The target is a bacterial YafQ family toxin from a type II toxin-antitoxin system: MYKIKILKGYKKQYKKLSVDNQMLVDNIVQKLANNERLEEKYQDHKLKGEYKDFRECHIKPDLLLVYQKQENLLILTCVSVGSHSDLFG

The starting binder is a nanobody (VHH) of 120 residues: QWQLVESGGGLVQAGGSLRLSCTASGFTLGDYHMAWYRQTAGNEREWVAFIRKDGSAYYAKSVKGRFTISRDNAKNTVYLQMNSLKPEDTAVYYCATREFRGDTYNIGHWGQGTPVTVSS

In silico complex, binder last:
């Protein structure tokens, strides 16, 4: 449904993840690309400040995905992935 | 049109073996990393095995040593050999593509799955 685009920073961070974590991230990205609702445990929400155009969800308590959906273009952009300190620290 | 078709599932007794196949049409399977996932009722899909384009294989802890993923690019097919099956391996099994292409990401054409039931 959505075309999935990735940024170079995301690709770098993704490759550092364990295979287990990569597979978990991929499952959530596929749900978002299919416009499926995420369960509440993933705490999907808009970011604030300089990141206000992006959303964040919690794949695991310390495995975060930052993404953007452009509804008019049907593009899901994977911006970054990793621990809170990797992304914001 | 991209298509993945899983086959080879069925009913098998504990300790038995099955070989699952996933055949691609509409694209060249050799250009992609491939994975098997499984899903039990009421649970999220979990990954089972992953194979890179170069043939390097990785397994979830629950199946390591019992399952083998392989690929035959000439037949546009990926396989999952499942040995020493246990009742907890009962699930619907799905194959999926995985690849980054420049700044795009090709996760997951999924088939309809092939059901596997392991009886005790």
């Amino acid at each position: 449904m959505y075309k999935i685009k990735i940024l170079k920073g995301y690709k770098k961070q993704y490759k550092k993840l364990s295979v287990d974590n990569q597979m978990l991230v991929d499952n959530i990205v596929q749900k978002l690309a299919n416009n499926e609702r995420l369960e509440e445990k993933y705490q999907d929400h808009k970011l604030k400040g300089e990141y206000k155009d992006f959303r964040e969800c919690h794949i695991k308590p310390d495995l975060l995905l930052v993404y953007q959906k452009q509804e008019n273009l049907l593009i899901l952009t994977c911006v970054s992935v990793g621990s809170h300190s990797d992304l914001f620290g | 049109q991209w298509q993945l078709v899983e086959s080879g599932g069925g009913l098998v007794q504990a300790g038995g073996s099955l070989r699952l196949s996933c055949t691609a049409s509409g694209f060249t399977l050799g250009d992609y990393h491939m994975a098997w996932y499984r899903q039990t009722a009421g649970n999220e899909r979990e990954w089972v095995a992953f194979i890179r384009k170069d043939g390097s294989a990785y397994y979830a802890k629950s199946v390591k040593g019992r399952f083998t993923i392989s690929r035959d690019n000439a037949k546009n097919t990926v396989y999952l050999q499942m040995n020493s099956l246990k009742p907890e391996d009962t699930a619907v099994y799905y194959c999926a593509t995985r690849e980054f292409r420049g700044d795009t990401y090709n996760i997951g054409h999924w088939g309809q799955g092939t059901p596997v039931t392991v009886s005790s």

The target site combines a strand, Lys3 to Ile6, with a mostly helical surface that includes Tyr14, Val19, Met23, Asp26 and Gln30. All structures and outcomes here come from computation, and none has been checked by experiment.

Residues below belong to the binder unless assigned to the target, and numbering is sequential, not by an antibody scheme. Each candidate is made from, and compared with, the best design so far, called the incumbent.

## Positions 58, 98, 103 and 107

The starting nanobody has no reliable modelled placement, so its contacts are unknown. What happens with p.Tyr58Gly in CDR2 plus p.Arg98Lys, p.Asp103Trp and p.Ile107Leu in CDR3?

The candidate is inferior by the score and is dropped. Its placement is also uncertain, and no single mutation can be blamed.

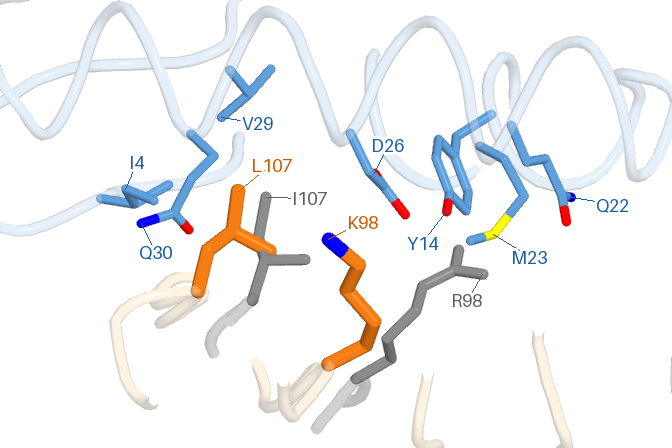
Mutations p.Ile107Leu and p.Arg98Lys, with old side chains gray, new ones orange, and target residues including Ile4, Tyr14 and Asp26 blue. Only one of the repeated predictions is pictured each time, with dashes for its possible hydrogen bonds; the text goes by what most predictions agree on, which may be fewer bonds.

## Position 104

Thr104 in CDR3 has no assignable partner. What does the aromatic ring of p.Thr104Tyr do?

Predicted binding is about the same, and the starting design stays. Tyrosine alone does not settle the nanobody onto the target.

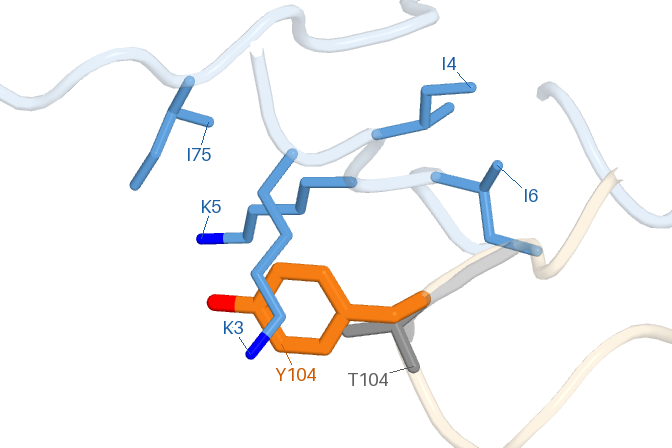
Mutation p.Thr104Tyr beside target Lys3, Ile4, Lys5 and Ile6.

## Positions 98, 104, 105 and 107

With the old contacts still unknown, how do p.Arg98Lys, p.Thr104Tyr, p.Tyr105Leu and p.Ile107Leu fare together in CDR3?

Predicted binding is far stronger, and this candidate becomes the incumbent. In a now well-defined complex, Lys98 forms a salt bridge with target Asp26 and both hydrogen-bonds to and rests against target Tyr14. Tyr104 lies along target Lys3, Ile4 and Lys5. Leu105 meets target Ile4 through packing and a hydrogen bond between backbones, while Leu107 contacts target Ile4, Asp26 and Gln30.

CDR3 appears to pair with the target strand and shield its nonpolar side chains. The credit belongs to the combination.

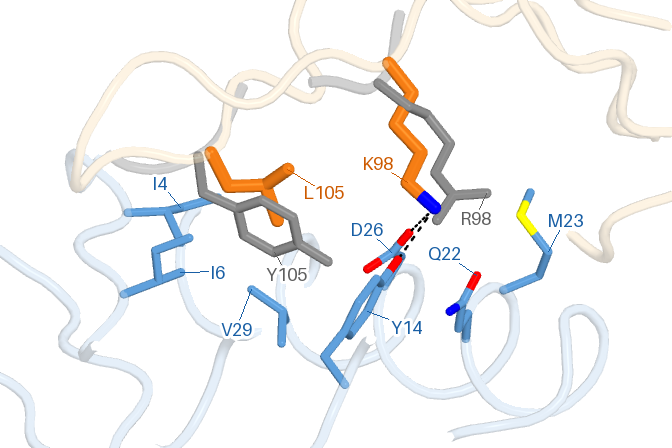
Mutations p.Tyr105Leu and p.Arg98Lys near target Ile4, Tyr14 and Asp26.

## Position 99

Glu99 in CDR3 makes no lasting contact with the target. Does reversing its charge with p.Glu99Arg matter?

Computed binding goes up, and the mutation is kept. Arg99 has no stable partner either, so the contacts do not explain the gain.

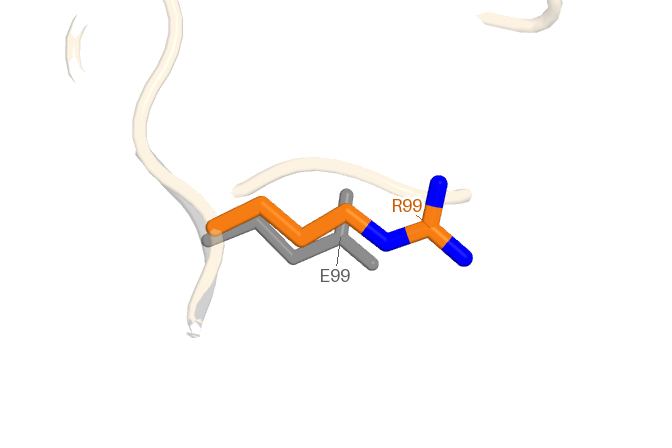
Mutation p.Glu99Arg, with no target residue close enough to show.

## Positions 58, 98, 103 and 107 revisited

Tyr58 touches target Val19, Lys98 bonds to target Tyr14 and Asp26, Asp103 pairs with the backbone of target Ile6, and Leu107 contacts target Ile4, Asp26 and Gln30. What follows from p.Tyr58Leu, p.Lys98Leu, p.Asp103Leu and p.Leu107Ser?

The calculation strongly disfavors this candidate, which is discarded. It can no longer be placed reliably. Losing the lysine's charge and the nonpolar bulk at 107 may contribute, but the four effects cannot be separated.

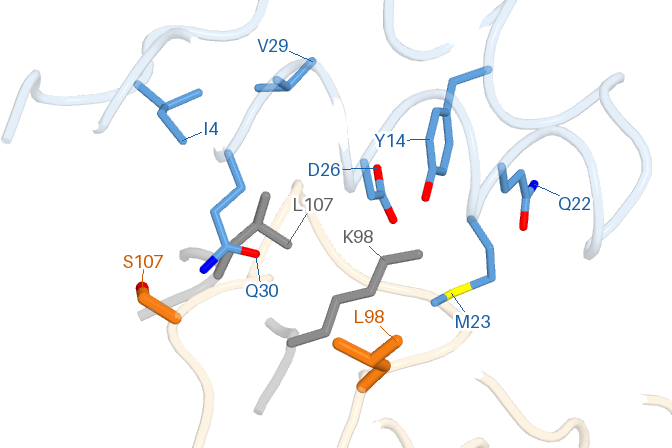
Mutations p.Leu107Ser and p.Lys98Leu near target Ile4, Tyr14, Asp26 and Gln30.

## Position 35

Ala35 in CDR1 only grazes target Met23. How does the larger side chain of p.Ala35Val fare?

Computed binding holds level, so alanine stays. Val35 packs against target Met23 and Arg45 gains a hydrogen bond to target Asn27, but Tyr37 loses its packing with target Met23, as does Glu44 with target Lys31. Gains and losses plausibly cancel.

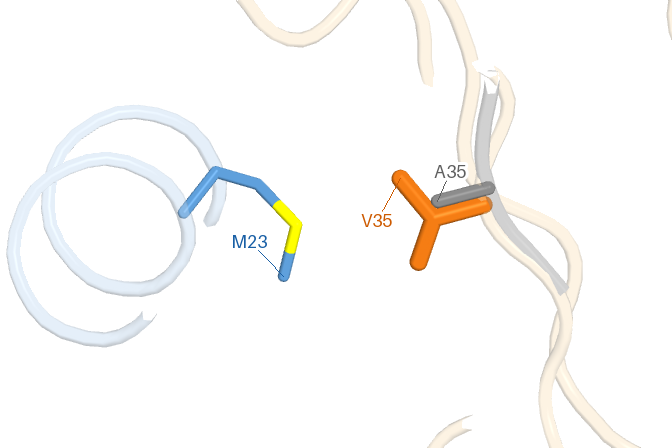
Mutation p.Ala35Val beside target Met23.

## Position 102

Gly102 in CDR3 brushes target Lys11. What comes of adding a small polar side chain with p.Gly102Ser?

Predicted binding is weaker, and glycine is retained. Ser102 makes only glancing contact with target Ile6 and Lys11, although Lys98 gains packing against target Tyr14. The loop may need a backbone shape that glycine adopts more easily.

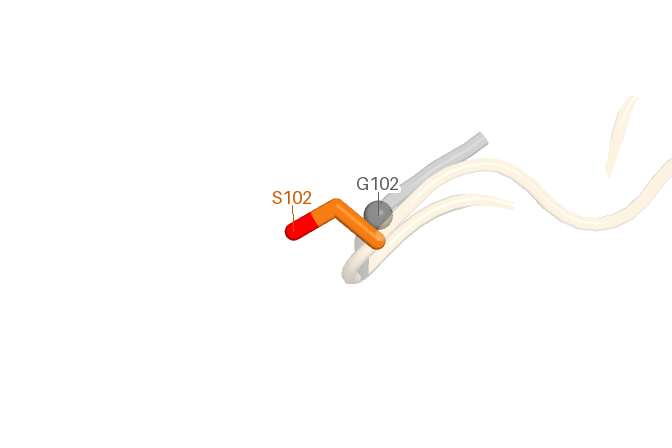
Mutation p.Gly102Ser, with no target residue within drawing range.

## Position 106

Asn106 in CDR3 has no consistent target partner. What is the effect of the negative charge in p.Asn106Glu?

This candidate is superior by the score and takes over as the incumbent. Glu106 also lacks a lasting contact, leaving the gain unexplained. Since the charge moves the opposite way at 99, net charge alone is an unlikely explanation.

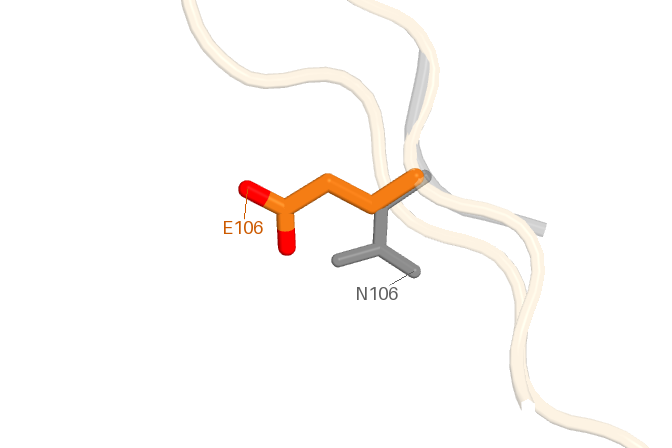
Mutation p.Asn106Glu, with no target residue near enough to appear.

## Position 30

Gly30 in CDR1 does not engage the target steadily. Does p.Gly30Ser change anything?

The calculation is essentially indifferent, and the incumbent stands. Ser30 finds no regular partner, suggesting that this position contributes little to the interface.

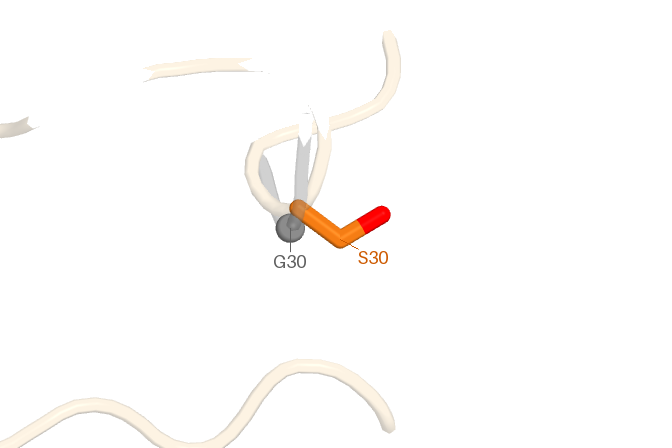
Mutation p.Gly30Ser, with no target residue close enough to draw.

## Alanine at 58

Tyr58 in CDR2 rests on target Val19. What happens when p.Tyr58Ala removes its ring?

Predicted binding is roughly unchanged, and tyrosine stays. Ala58 still reaches target Val19, so the ring seems dispensable.

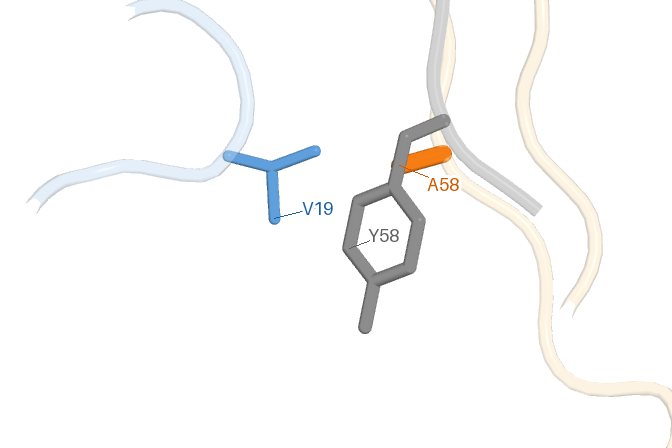
Mutation p.Tyr58Ala beside target Val19.

## Methionine at 58

What if p.Tyr58Met replaces the ring against target Val19 with a flexible nonpolar chain?

Computed binding goes down, and the mutation is rejected. Met58 keeps the contact with target Val19, so that contact alone cannot account for the difference.

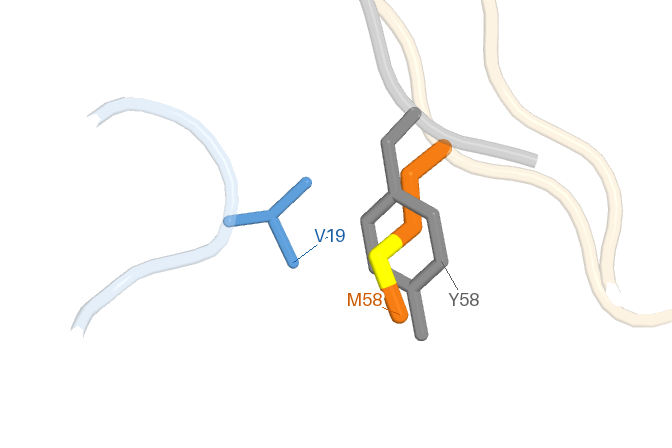
Mutation p.Tyr58Met beside target Val19.

## Serine at 108

Gly108 in CDR3 lightly touches target Gln30. How does p.Gly108Ser compare?

The two designs are about equal by the score, so glycine remains. Ser108 forms a backbone hydrogen bond with target Gln30. Such a bond may bring little if it merely replaces one to water.

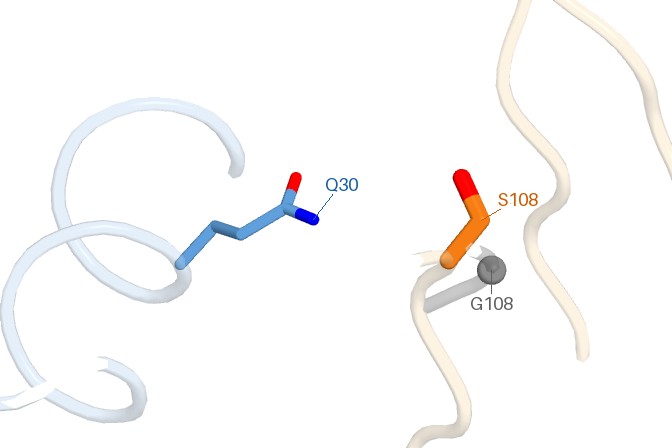
Mutation p.Gly108Ser beside target Gln30.

## Positions 98, 104, 105 and 107 revisited

Lys98 engages target Tyr14 and Asp26, Tyr104 and Leu105 line the target strand, and Leu107 touches target Ile4 and Gln30. What results from p.Lys98Arg, p.Tyr104Thr, p.Leu105Arg and p.Leu107Ile?

Predicted binding is far weaker, and the incumbent is unchanged. The complex loses its defined arrangement. Three mutations restore starting residues and the fourth puts a charge where leucine meets target Ile4, which suggests that this group matters without singling out a member.

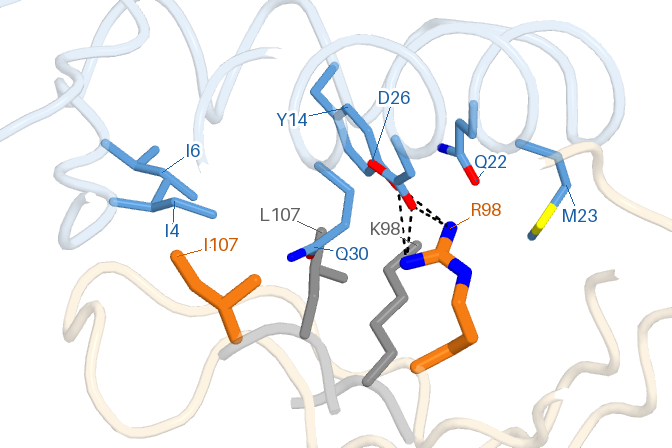
Mutations p.Lys98Arg and p.Leu107Ile near target Ile4, Tyr14, Asp26 and Gln30.

## Position 98

Lys98 hydrogen-bonds to target Tyr14 and pairs its charge with target Asp26. How does the shorter, neutral side chain of p.Lys98Asn perform?

Computed binding drops sharply, so lysine stays. Asn98 hydrogen-bonds to target Asp26 and Phe100 gains packing against target Lys11, but the salt bridge and the bond to target Tyr14 disappear. Lysine's charge and reach are probably what this spot needs.

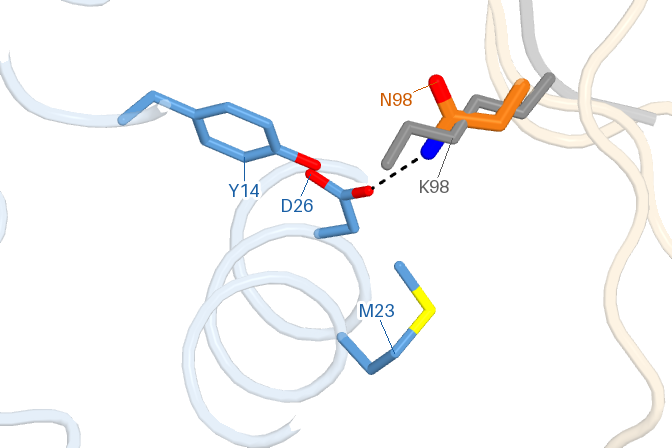
Mutation p.Lys98Asn near target Tyr14, Met23 and Asp26.

## Position 103

Asp103 shares a main-chain hydrogen bond with target Ile6. Does lengthening the acid with p.Asp103Glu make a difference?

Computed binding hardly moves, and aspartate is retained. Glu103 makes the same bond, as is reasonable for an interaction that uses neither side chain.

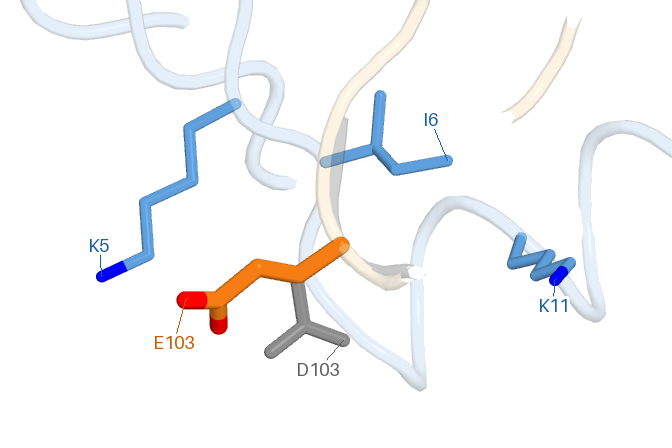
Mutation p.Asp103Glu near target Lys5, Ile6 and Lys11.

## Position 107

Leu107 sits against target Ile4 and Gln30. What does shortening it with p.Leu107Val do?

The candidate is disfavored by the calculation and set aside. Val107 keeps target Gln30 but loses target Ile4, probably because it is too short to span both.

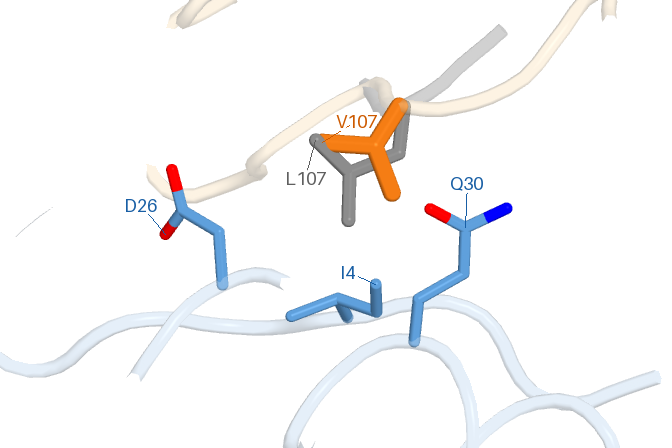
Mutation p.Leu107Val near target Ile4, Asp26 and Gln30.

## Leucine at 58

Tyr58 still contacts target Val19. How does p.Tyr58Leu fare on its own?

It is far inferior by the score and is not adopted. Leu58 touches target Val19, but Arg45 loses a backbone hydrogen bond with target Asn27. Leucine's branched shape may shift the nanobody's seating, and it could also contribute to the loss in the earlier combination containing it.

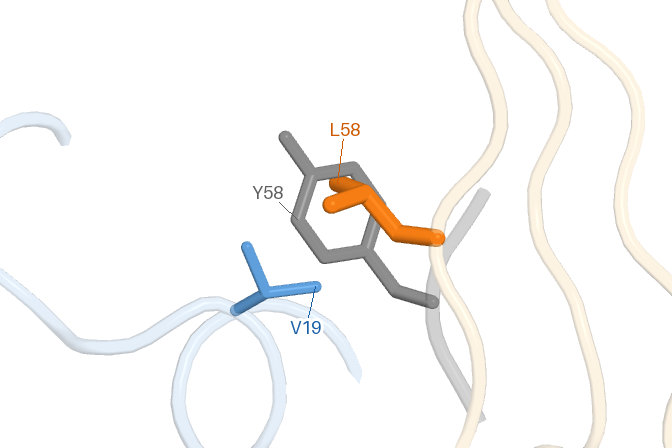
Mutation p.Tyr58Leu beside target Val19.

## Valine at 108

Gly108 has only a faint contact with target Gln30. What happens with the branched side chain of p.Gly108Val?

Predicted binding weakens, and glycine stays. Val108 holds no lasting target contact. Because serine is tolerated, bulk or branching near the backbone is a likelier cause than a strict need for glycine.

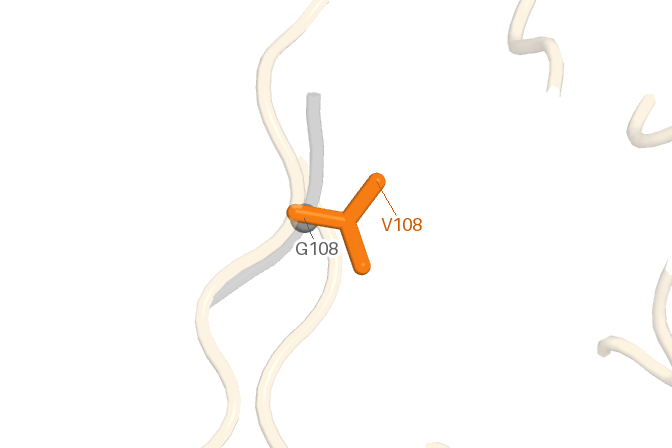
Mutation p.Gly108Val, with no target residue near enough to show.

## Position 105

Leu105 packs against target Ile4 and bonds to its backbone. What does the aromatic ring of p.Leu105Phe bring?

Computed binding falls, so leucine remains. Phe105 keeps both interactions and adds contact with target Asp26, while Phe100 gains packing against target Lys11. Extra contacts need not help: the ring may crowd the acid that partners Lys98.

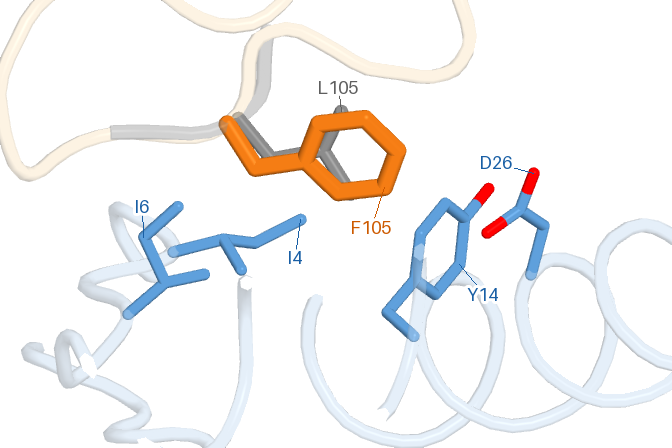
Mutation p.Leu105Phe near target Ile4, Ile6, Tyr14 and Asp26.

## The resulting design

The best design overall carries p.Arg98Lys, p.Glu99Arg, p.Thr104Tyr, p.Tyr105Leu, p.Asn106Glu and p.Ile107Leu. Its predicted binding is far stronger than that of the start, and its interface is modelled with confidence.

Its sequence is: QWQLVESGGGLVQAGGSLRLSCTASGFTLGDYHMAWYRQTAGNEREWVAFIRKDGSAYYAKSVKGRFTISRDNAKNTVYLQMNSLKPEDTAVYYCATKRFRGDYLELGHWGQGTPVTVSS

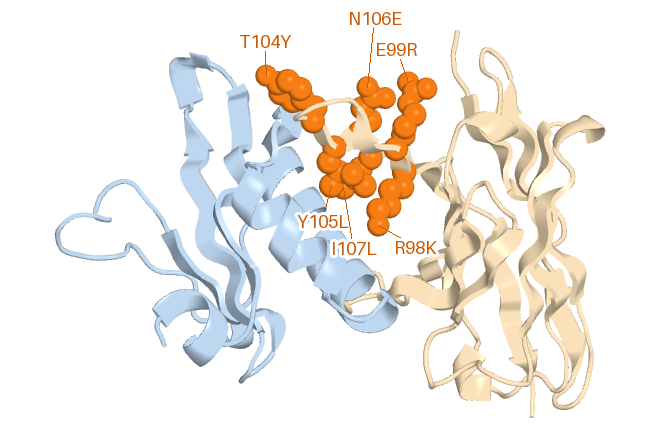
The whole final complex, with the target pale blue, the binder pale orange, and side chains that differ from the start as orange spheres.

## What this target wants

The predictions favor a CDR3 that runs along the target strand, with backbone bonds from 103 to target Ile6 and from 105 to target Ile4. Either acid serves at 103. Tyr104 covers the strand as part of the favored combination, and leucines at 105 and 107 fit against target Ile4. Position 98 favors lysine, which reaches both target Tyr14 and Asp26. Arg99 and Glu106 are favored for reasons the contacts do not reveal.

Residues never varied here complete the modelled interface. Aromatic Tyr37, Trp47 and Phe50 gather around target Met23, Phe100 meets target Ile6 and Tyr14, Arg45 bonds to target Asn27, and Glu44 forms salt bridges with target Lys31 and Lys41.

The calculation argues against short, neutral asparagine at 98, serine at 102, bulky phenylalanine at 105, and valine at 107 or 108. At 58, facing target Val19, it accepts tyrosine or alanine but disfavors methionine and especially leucine.